Minibinder mutations against a bacterial (2Fe-2S)-binding protein

The site on this bacterial (2Fe-2S)-binding protein posed a problem of mixed chemistry. Nonpolar side chains lay among amides, basic groups and exposed backbone, so a binder had to cover greasy surface while satisfying the polar groups around it. The starting minibinder, 93 residues long, approached with two helices and nearby loops. All structures and binding predictions here came from computation, not measurement.

Target sequence: MFVAEKKLIHVTSTSDIPNTGFSFEVKNRKIALYMIKDKVYALDDRCTHMRIQMTKGFRNGDIIGCPVHGALFDIATGKVLQAPAYRDIPTFDVIVKNGEVYFDTDQIVDAPELKF

Starting binder: SIVNYLRNFIKQLDKFKGADLSQFFRDQIKNLREMIDDYRNGRKTDFDDDPVEYSREEIREAIRRARKKAKEYDDYPEARETRRVLRELLDLQ

Predicted complex (target, then binder):
């Protein structure tokens, strides 16, 4: 059994995460950070159209909406809540220490979009 | 496309009846101002289609409908500001 070394990157401060999400990129994959109260959640930042970022869309409380076709997703779980989407948005783990957000880049495999 | 965005803006207003409408409108003002800045500087917006899906008049009509919808919320200063920003976007079409 082999244990891979974690490759943590610093992403941003929790105070810098906008209501509609903070977008960053790892290995050509866009990831969005959202705040619900004091907790940080990470989701894929792509709408189903691939060109449109979820962080350019809508938010109401704990629900985010695709800007283009109005699909709704739960921030905390990534679960699809409303058509026309038919799949959950992938979620990722983050580490928060002293108000700073870190991301383990090993969560992103070389082949983009294949985790769906 | 900007038309789909504006149609979904209207749809979300019908569904997101809640305490944080001021924040909802502030979020849209940010998006709309980015679009306006892109148009004024000759840049492609985040919502432009390739190829073009909607005519200029269809875009104008979508903007007018979004402005009319936001008027229902005129007791929110942010909704009034959204209508002003949408008028600016309309004038750029």
């Amino acid at each position: 059994m082999f244990v891979a070394e974690k490759k943590l990157i610093h992403v941003t401060s929790t105070s810098d995460i906008p209501n509609t999400g903070f977008s960053f990129e790892v290995k050509n994959r866009k990831i969005a950070l959202y705040m619900i109260k004091d907790k940080v959640y990470a989701l894929d930042d792509r709408c189903t159209h691939m060109r449109i970022q979820m962080t350019k869309g809508f938010r109401n409380g704990d629900i985010i909406g695709c800007p283009v076709h109005g699909a709704l997703f739960d921030i905390a779980t990534g679960k699809v809540l409303q058509a026309p989407a038919y799949r959950d948005i992938p979620t990722f783990d983050v580490i928060v220490k002293n108000g700073e957000v870190y991301f383990d880049t090993d969560q992103i495999v070389d082949a983009p979009e294949l985790k769906f | 496309s900007i038309v789909n965005y504006l149609r979904n803006f209207i749809k979300q207003l019908d569904k997101f009846k809640g305490a944080d409408l001021s924040q909802f409108f502030r979020d849209q003002i940010k998006n709309l101002r980015e679009m306006i800045d892109d148009y004024r500087n000759g840049r492609k917006t985040d919502f432009d289609d390739d190829p073009v899906e909607y005519s200029r008049e269809e875009i104008r009509e979508a903007i007018r409908r979004a402005r009319k919808k936001a008027k229902e919320y005129d007791d929110y200063p942010e909704a009034r500001e959204t209508r002003r920003v949408l008028r600016e976007l309309l004038d750029l079409q």

Each mutant was built on the best design so far, the incumbent, and compared with it. All mutations were in the binder.

The first mutant combined p.Asn4Met in helix 1 with p.Asn31Ser in helix 2. Asn4 had rested on target Val68, and Asn31 had hydrogen-bonded to the backbone of target Lys56. The pair scored below the starting design. Met4 still met Val68, but Ser31 made no lasting contact, and binder Asp46 lost its salt bridge to Lys56. Serine may have been too short, though neither mutation was tested alone.

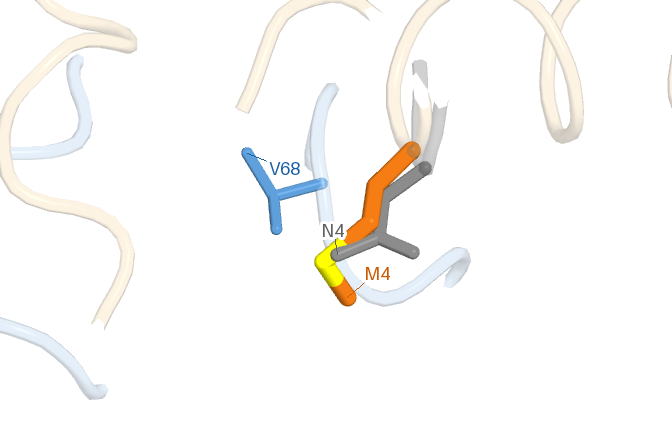
p.Asn4Met beside target Val68, with the old side chain gray, the new one orange and target residues blue. These views use one predicted model apiece and draw its polar contacts as dashes; the description keeps to bonds found in a majority of the models.

The mutation p.Asp27Ala removed a helix 2 carboxylate that had hydrogen-bonded to target Asn19 and lain against Thr20. It was predicted to be very harmful. The binder could no longer be placed with confidence, suggesting that this polar contact helped to position it.

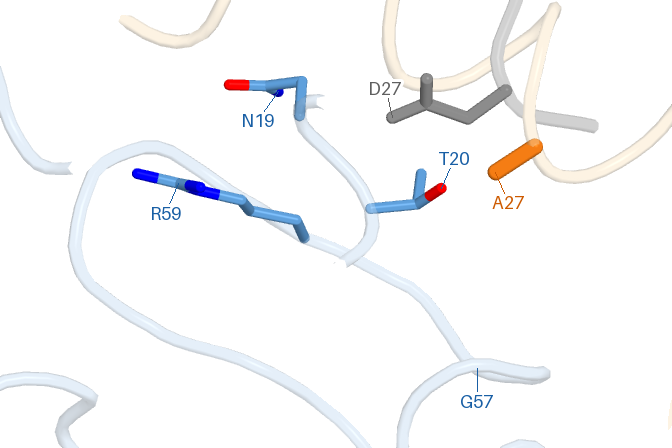
p.Asp27Ala with target Asn19, Thr20, Gly57 and Arg59.

Two loop mutations came together in p.Phe47Leu and p.Pro51Asp. Phe47 had contacted target Pro67, while Pro51 had no consistent partner. The modelled interface improved, and this mutant became the incumbent. Leu47 reached both Pro67 and Val68, whereas Asp51 stayed unengaged. Binder Lys30 gained contact with target Pro18 and a hydrogen bond to Thr20, and binder Asn31 added one to the target's Gly57 backbone. Branched leucine may have fitted better, but the credit could not be divided.

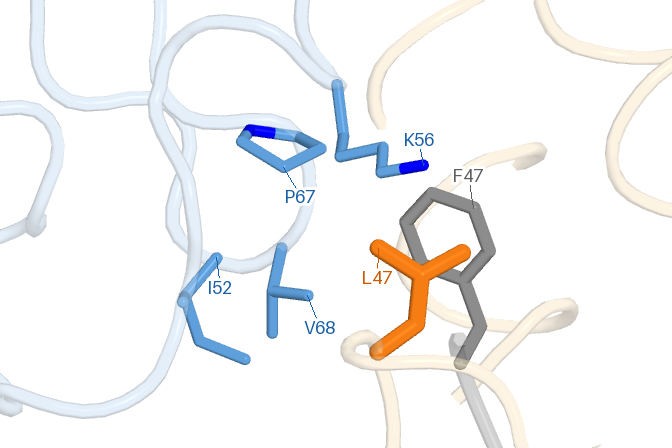
p.Phe47Leu with target Ile52, Lys56, Pro67 and Val68.

Next, p.Tyr5Trp enlarged a ring lying on target Phe58 and Pro67, and p.Asn31Glu replaced the amide bonded to the target backbone at Lys56 and Gly57. This mutant was far inferior by the score and had no reliable binding mode. Tryptophan's bulk or glutamate's inability to donate a hydrogen bond could have been responsible.

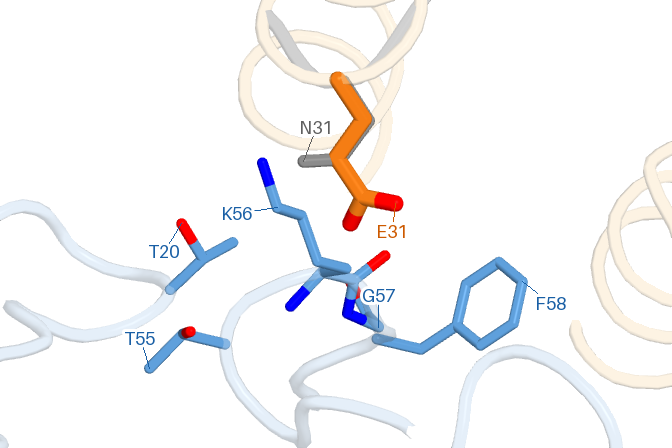
p.Asn31Glu laid onto the earlier pose, with target Thr55, Lys56, Gly57 and Phe58.

With p.Phe16Tyr, a hydroxyl was added to a loop ring that had leaned on target Asn60. The change was computed to be strongly unfavorable. Tyr16 still touched Asn60, and binder Lys30 lost target Pro18. These small differences did not explain so large a drop.

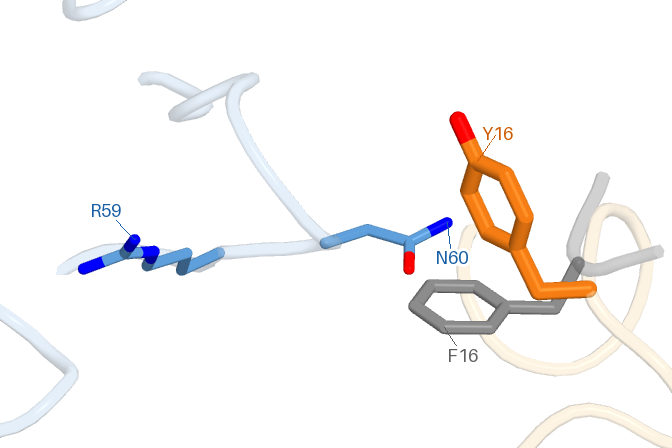
p.Phe16Tyr with target Arg59 and Asn60.

In helix 1, p.Gln12Phe replaced a glutamine that had contacted target Phe58. The mutant scored above the incumbent and succeeded it. Phe12 spread across target Phe58, Arg59, Asn60 and Leu72, while binder Lys15 gained Leu72 and binder Phe16 gained Ile63. The ring probably buried nonpolar surface that glutamine had left open, outweighing the loss of binder Lys30's contacts with target Pro18 and Thr20.

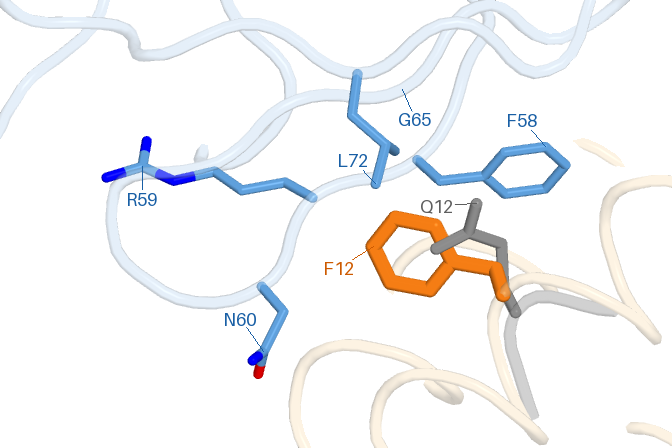
p.Gln12Phe with target Phe58, Arg59, Asn60 and Leu72.

One turn away, p.Asn8Asp altered a residue that had touched target Phe58 and Gly70 and hydrogen-bonded to the backbone of Pro67 and Val68. The modelled interface deteriorated sharply, leaving no trustworthy pose. Aspartate has asparagine's shape but lacks its NH2 donor, so it probably set a negative charge against backbone carbonyls.

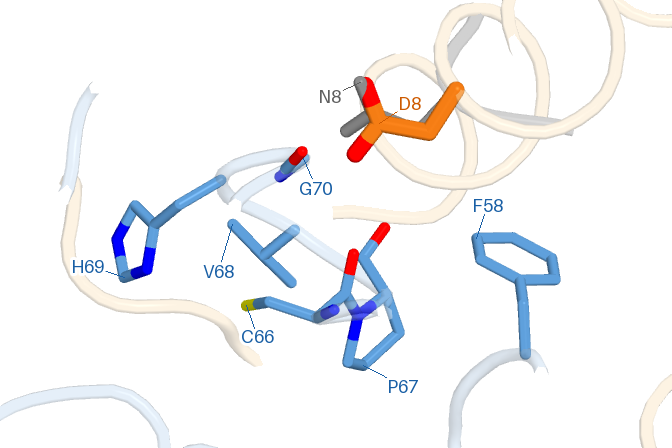
p.Asn8Asp laid onto the earlier pose, with target Phe58, Pro67, Val68 and Gly70.

Loop residue Asp46, by then only grazing target Ile52, Gln53 and Lys56, was changed by p.Asp46Tyr. The mutation was predicted to be harmless but no help, and was not kept. Tyr46 lay against Lys56 and hydrogen-bonded to its backbone, and binder Asp49 gained target Arg51, but binder Leu47 lost target Val68. Gains and losses may have cancelled.

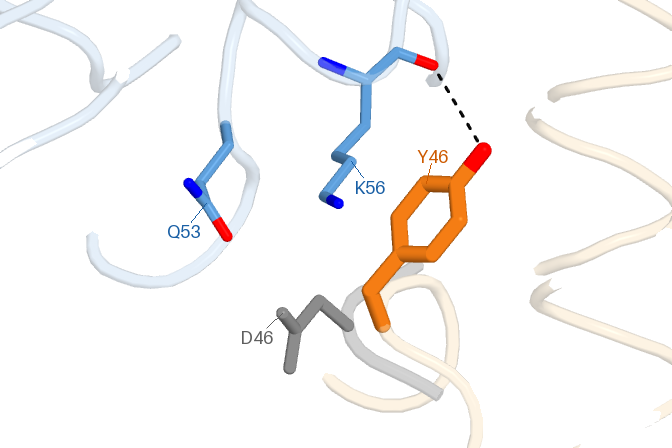
p.Asp46Tyr with target Gln53 and Lys56.

The mutation p.Phe16Tyr was then tried alongside Phe12, where Phe16 had contacted both Asn60 and Ile63 of the target. It was inferior by the score. Tyr16 merely brushed Asn60, binder Phe12 lost target Arg59 and Leu72, and binder Lys15 also lost Leu72. Taken together, the two tyrosine mutants suggested that a hydroxyl was poorly accommodated here.

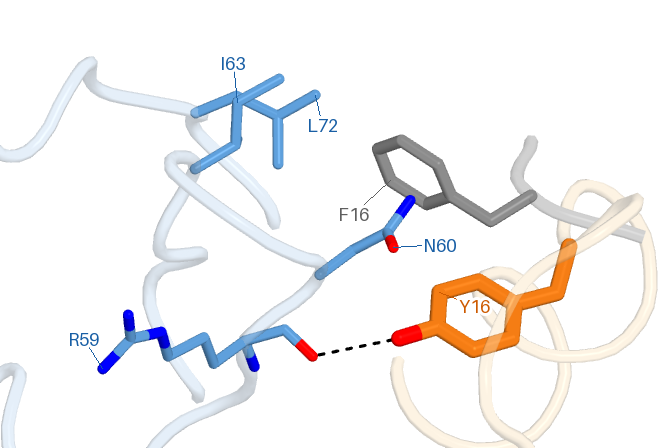
p.Phe16Tyr with target Arg59, Asn60, Ile63 and Leu72.

In p.Asp27Glu, the side chain that had met target Asn19 and Thr20 grew by a methylene. This scored far below the incumbent. The binder adopted a different pose, with Glu27 against target Pro67 and Val68. Since alanine had also fared badly, the position seemed to need a carboxylate at aspartate's particular reach.

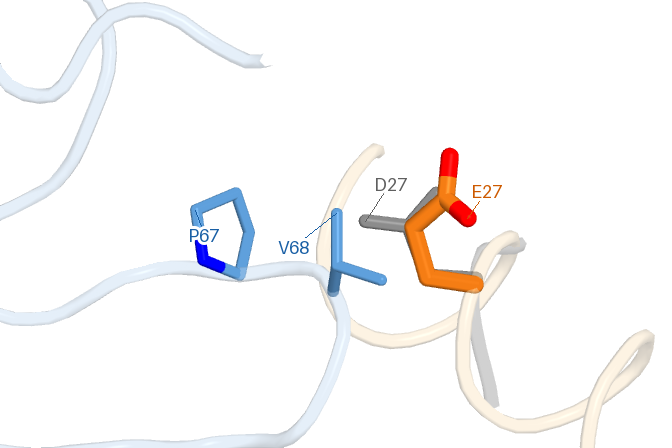
p.Asp27Glu with target Pro67 and Val68, the old binder laid onto the new pose.

The same extension, p.Asp49Glu, was applied to a loop residue that had touched target Met50, Ile52 and His69 and hydrogen-bonded to the histidine. It scored about level with the incumbent, which stayed. Glu49 retained only the hydrogen bond, so the other contacts probably contributed little.

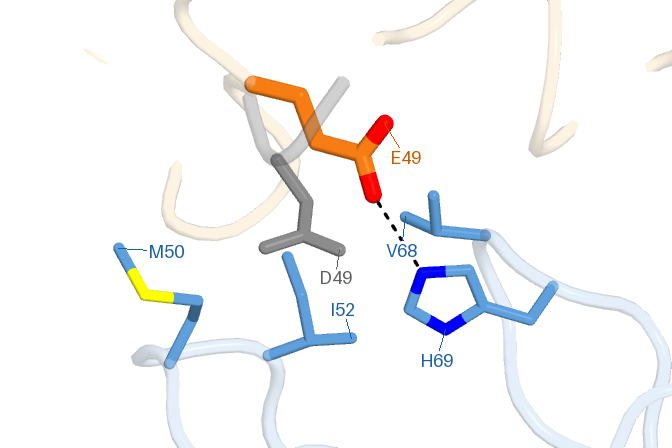
p.Asp49Glu with target Met50, Ile52, Val68 and His69.

The pair p.Phe12Trp and p.Phe24Tyr changed two rings on target Phe58, the first of which had also covered Arg59, Asn60 and Leu72. Together they were computed to be unfavorable. Both new rings kept Phe58, and Trp12 held Leu72 but lost Arg59 and Asn60. The indole may have fitted poorly, although the hydroxyl on Tyr24 could also have been at fault.

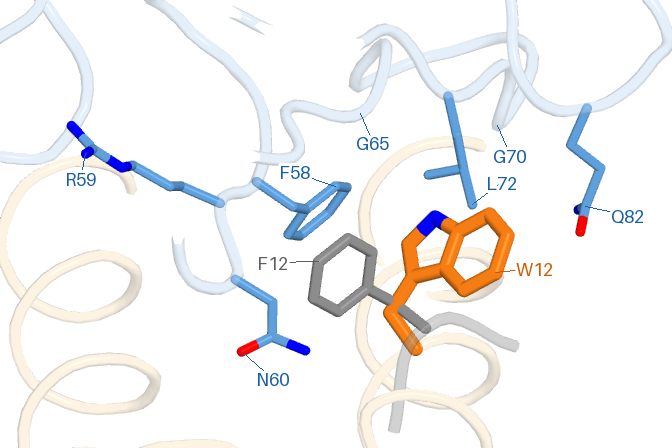
p.Phe12Trp with target Phe58, Arg59, Asn60 and Leu72.

On helix 2, p.Gln23Phe replaced an amide resting on target Asn19. The modelled interface deteriorated. Phe23 touched the same residue and found no other, so the ring probably sat in polar surroundings with little to bury.

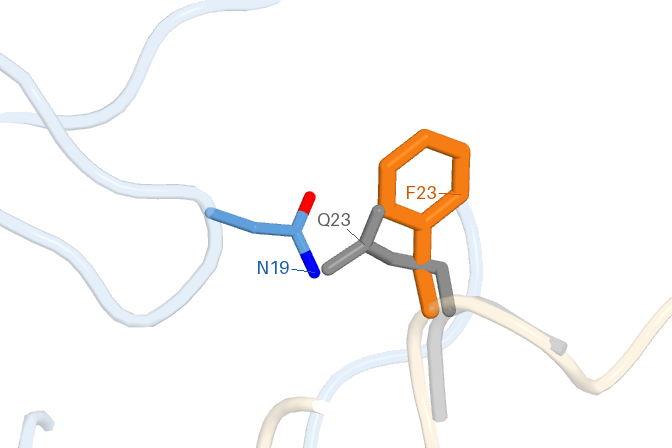
p.Gln23Phe beside target Asn19.

Farther along that helix came p.Asn31Asp and p.Glu34Phe. Asn31 had hydrogen-bonded to the target's Gly57 backbone, and Glu34 had formed a salt bridge with target Lys56. The combination was predicted to be severely harmful, and its placement was uncertain. It removed both a donor and a charge pair, and either loss might have sufficed.

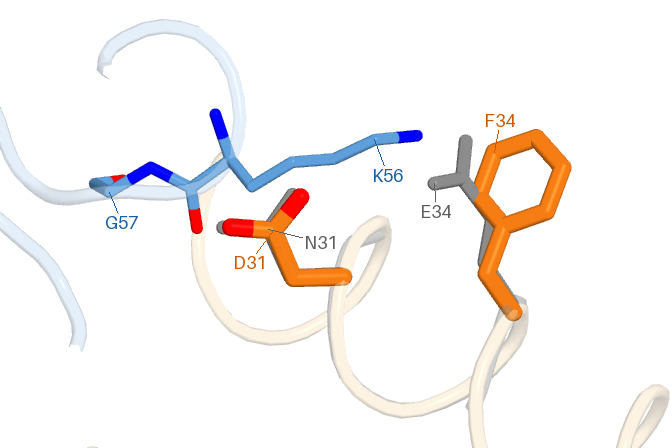
p.Asn31Asp and p.Glu34Phe laid onto the earlier pose, with target Lys56 and Gly57.

The mutation p.Ala19Met lengthened a loop residue that had scarcely reached target Asn60. The mutant was superior by the score and was carried forward. Met19 settled against Asn60, and binder Lys30 regained target Pro18. The flexible side chain probably filled space that alanine could not.

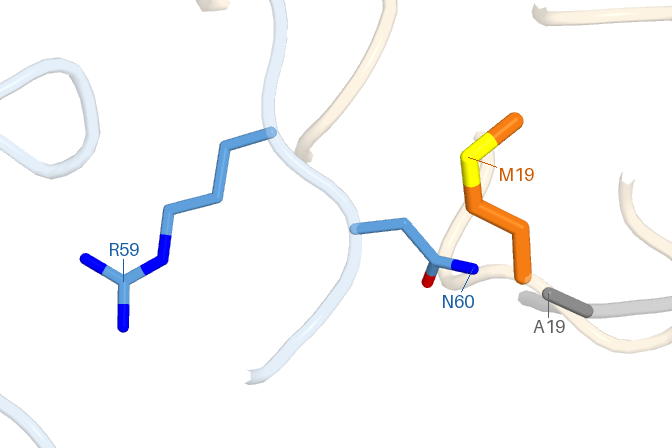
p.Ala19Met with target Arg59 and Asn60.

With p.Phe24Glu, a carboxylate replaced the helix 2 ring lying on target Phe58. The change was computed to be highly unfavorable. Glu24 left Phe58 to contact and hydrogen-bond with target Asn60, and binder Lys30 again lost target Pro18. The new bond apparently could not repay the lost aromatic packing.

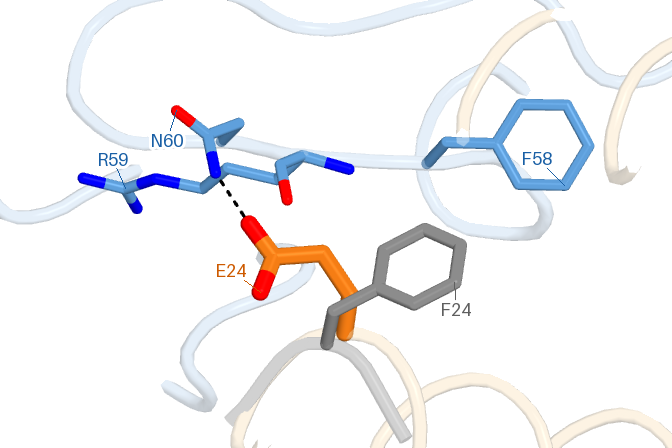
p.Phe24Glu with target Phe58, Arg59 and Asn60.

The best design overall carried p.Gln12Phe, p.Ala19Met, p.Phe47Leu and p.Pro51Asp. It scored far above the start, and its interface was predicted with confidence.

Final binder: SIVNYLRNFIKFLDKFKGMDLSQFFRDQIKNLREMIDDYRNGRKTDLDDDDVEYSREEIREAIRRARKKAKEYDDYPEARETRRVLRELLDLQ

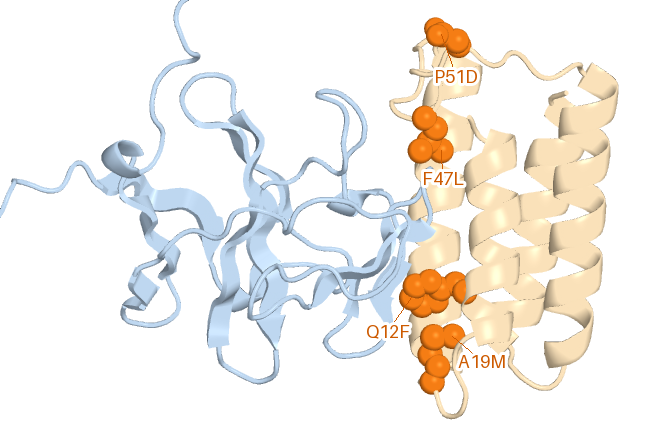
The final complex, with the target pale blue, the binder pale orange and side chains differing from the start as orange spheres.

The predictions favored a largely aromatic cover over target Phe58, supplied by binder Tyr5, Phe9, Phe12 and Phe24 and extended toward target Asn60, Ile63 and Leu72 by Phe12, Phe16 and Met19. Binder Leu47 covered target Pro67 and Val68, although its benefit was seen only alongside Asp51. Among polar contacts, they favored binder Asn8 against the target's Pro67 and Val68 backbone, and the short carboxylate of Asp27 at target Asn19. Binder Asn31 at the Lys56 and Gly57 backbone and Glu34 opposite Lys56 also appeared worth keeping, though both were changed only in pairs. Binder positions 46 and 49 tolerated the substitutions tried. The predictions disfavored an acid at binder position 8 or 24, a hydroxyl on the ring at 16, phenylalanine at 23, and either shortening or lengthening Asp27.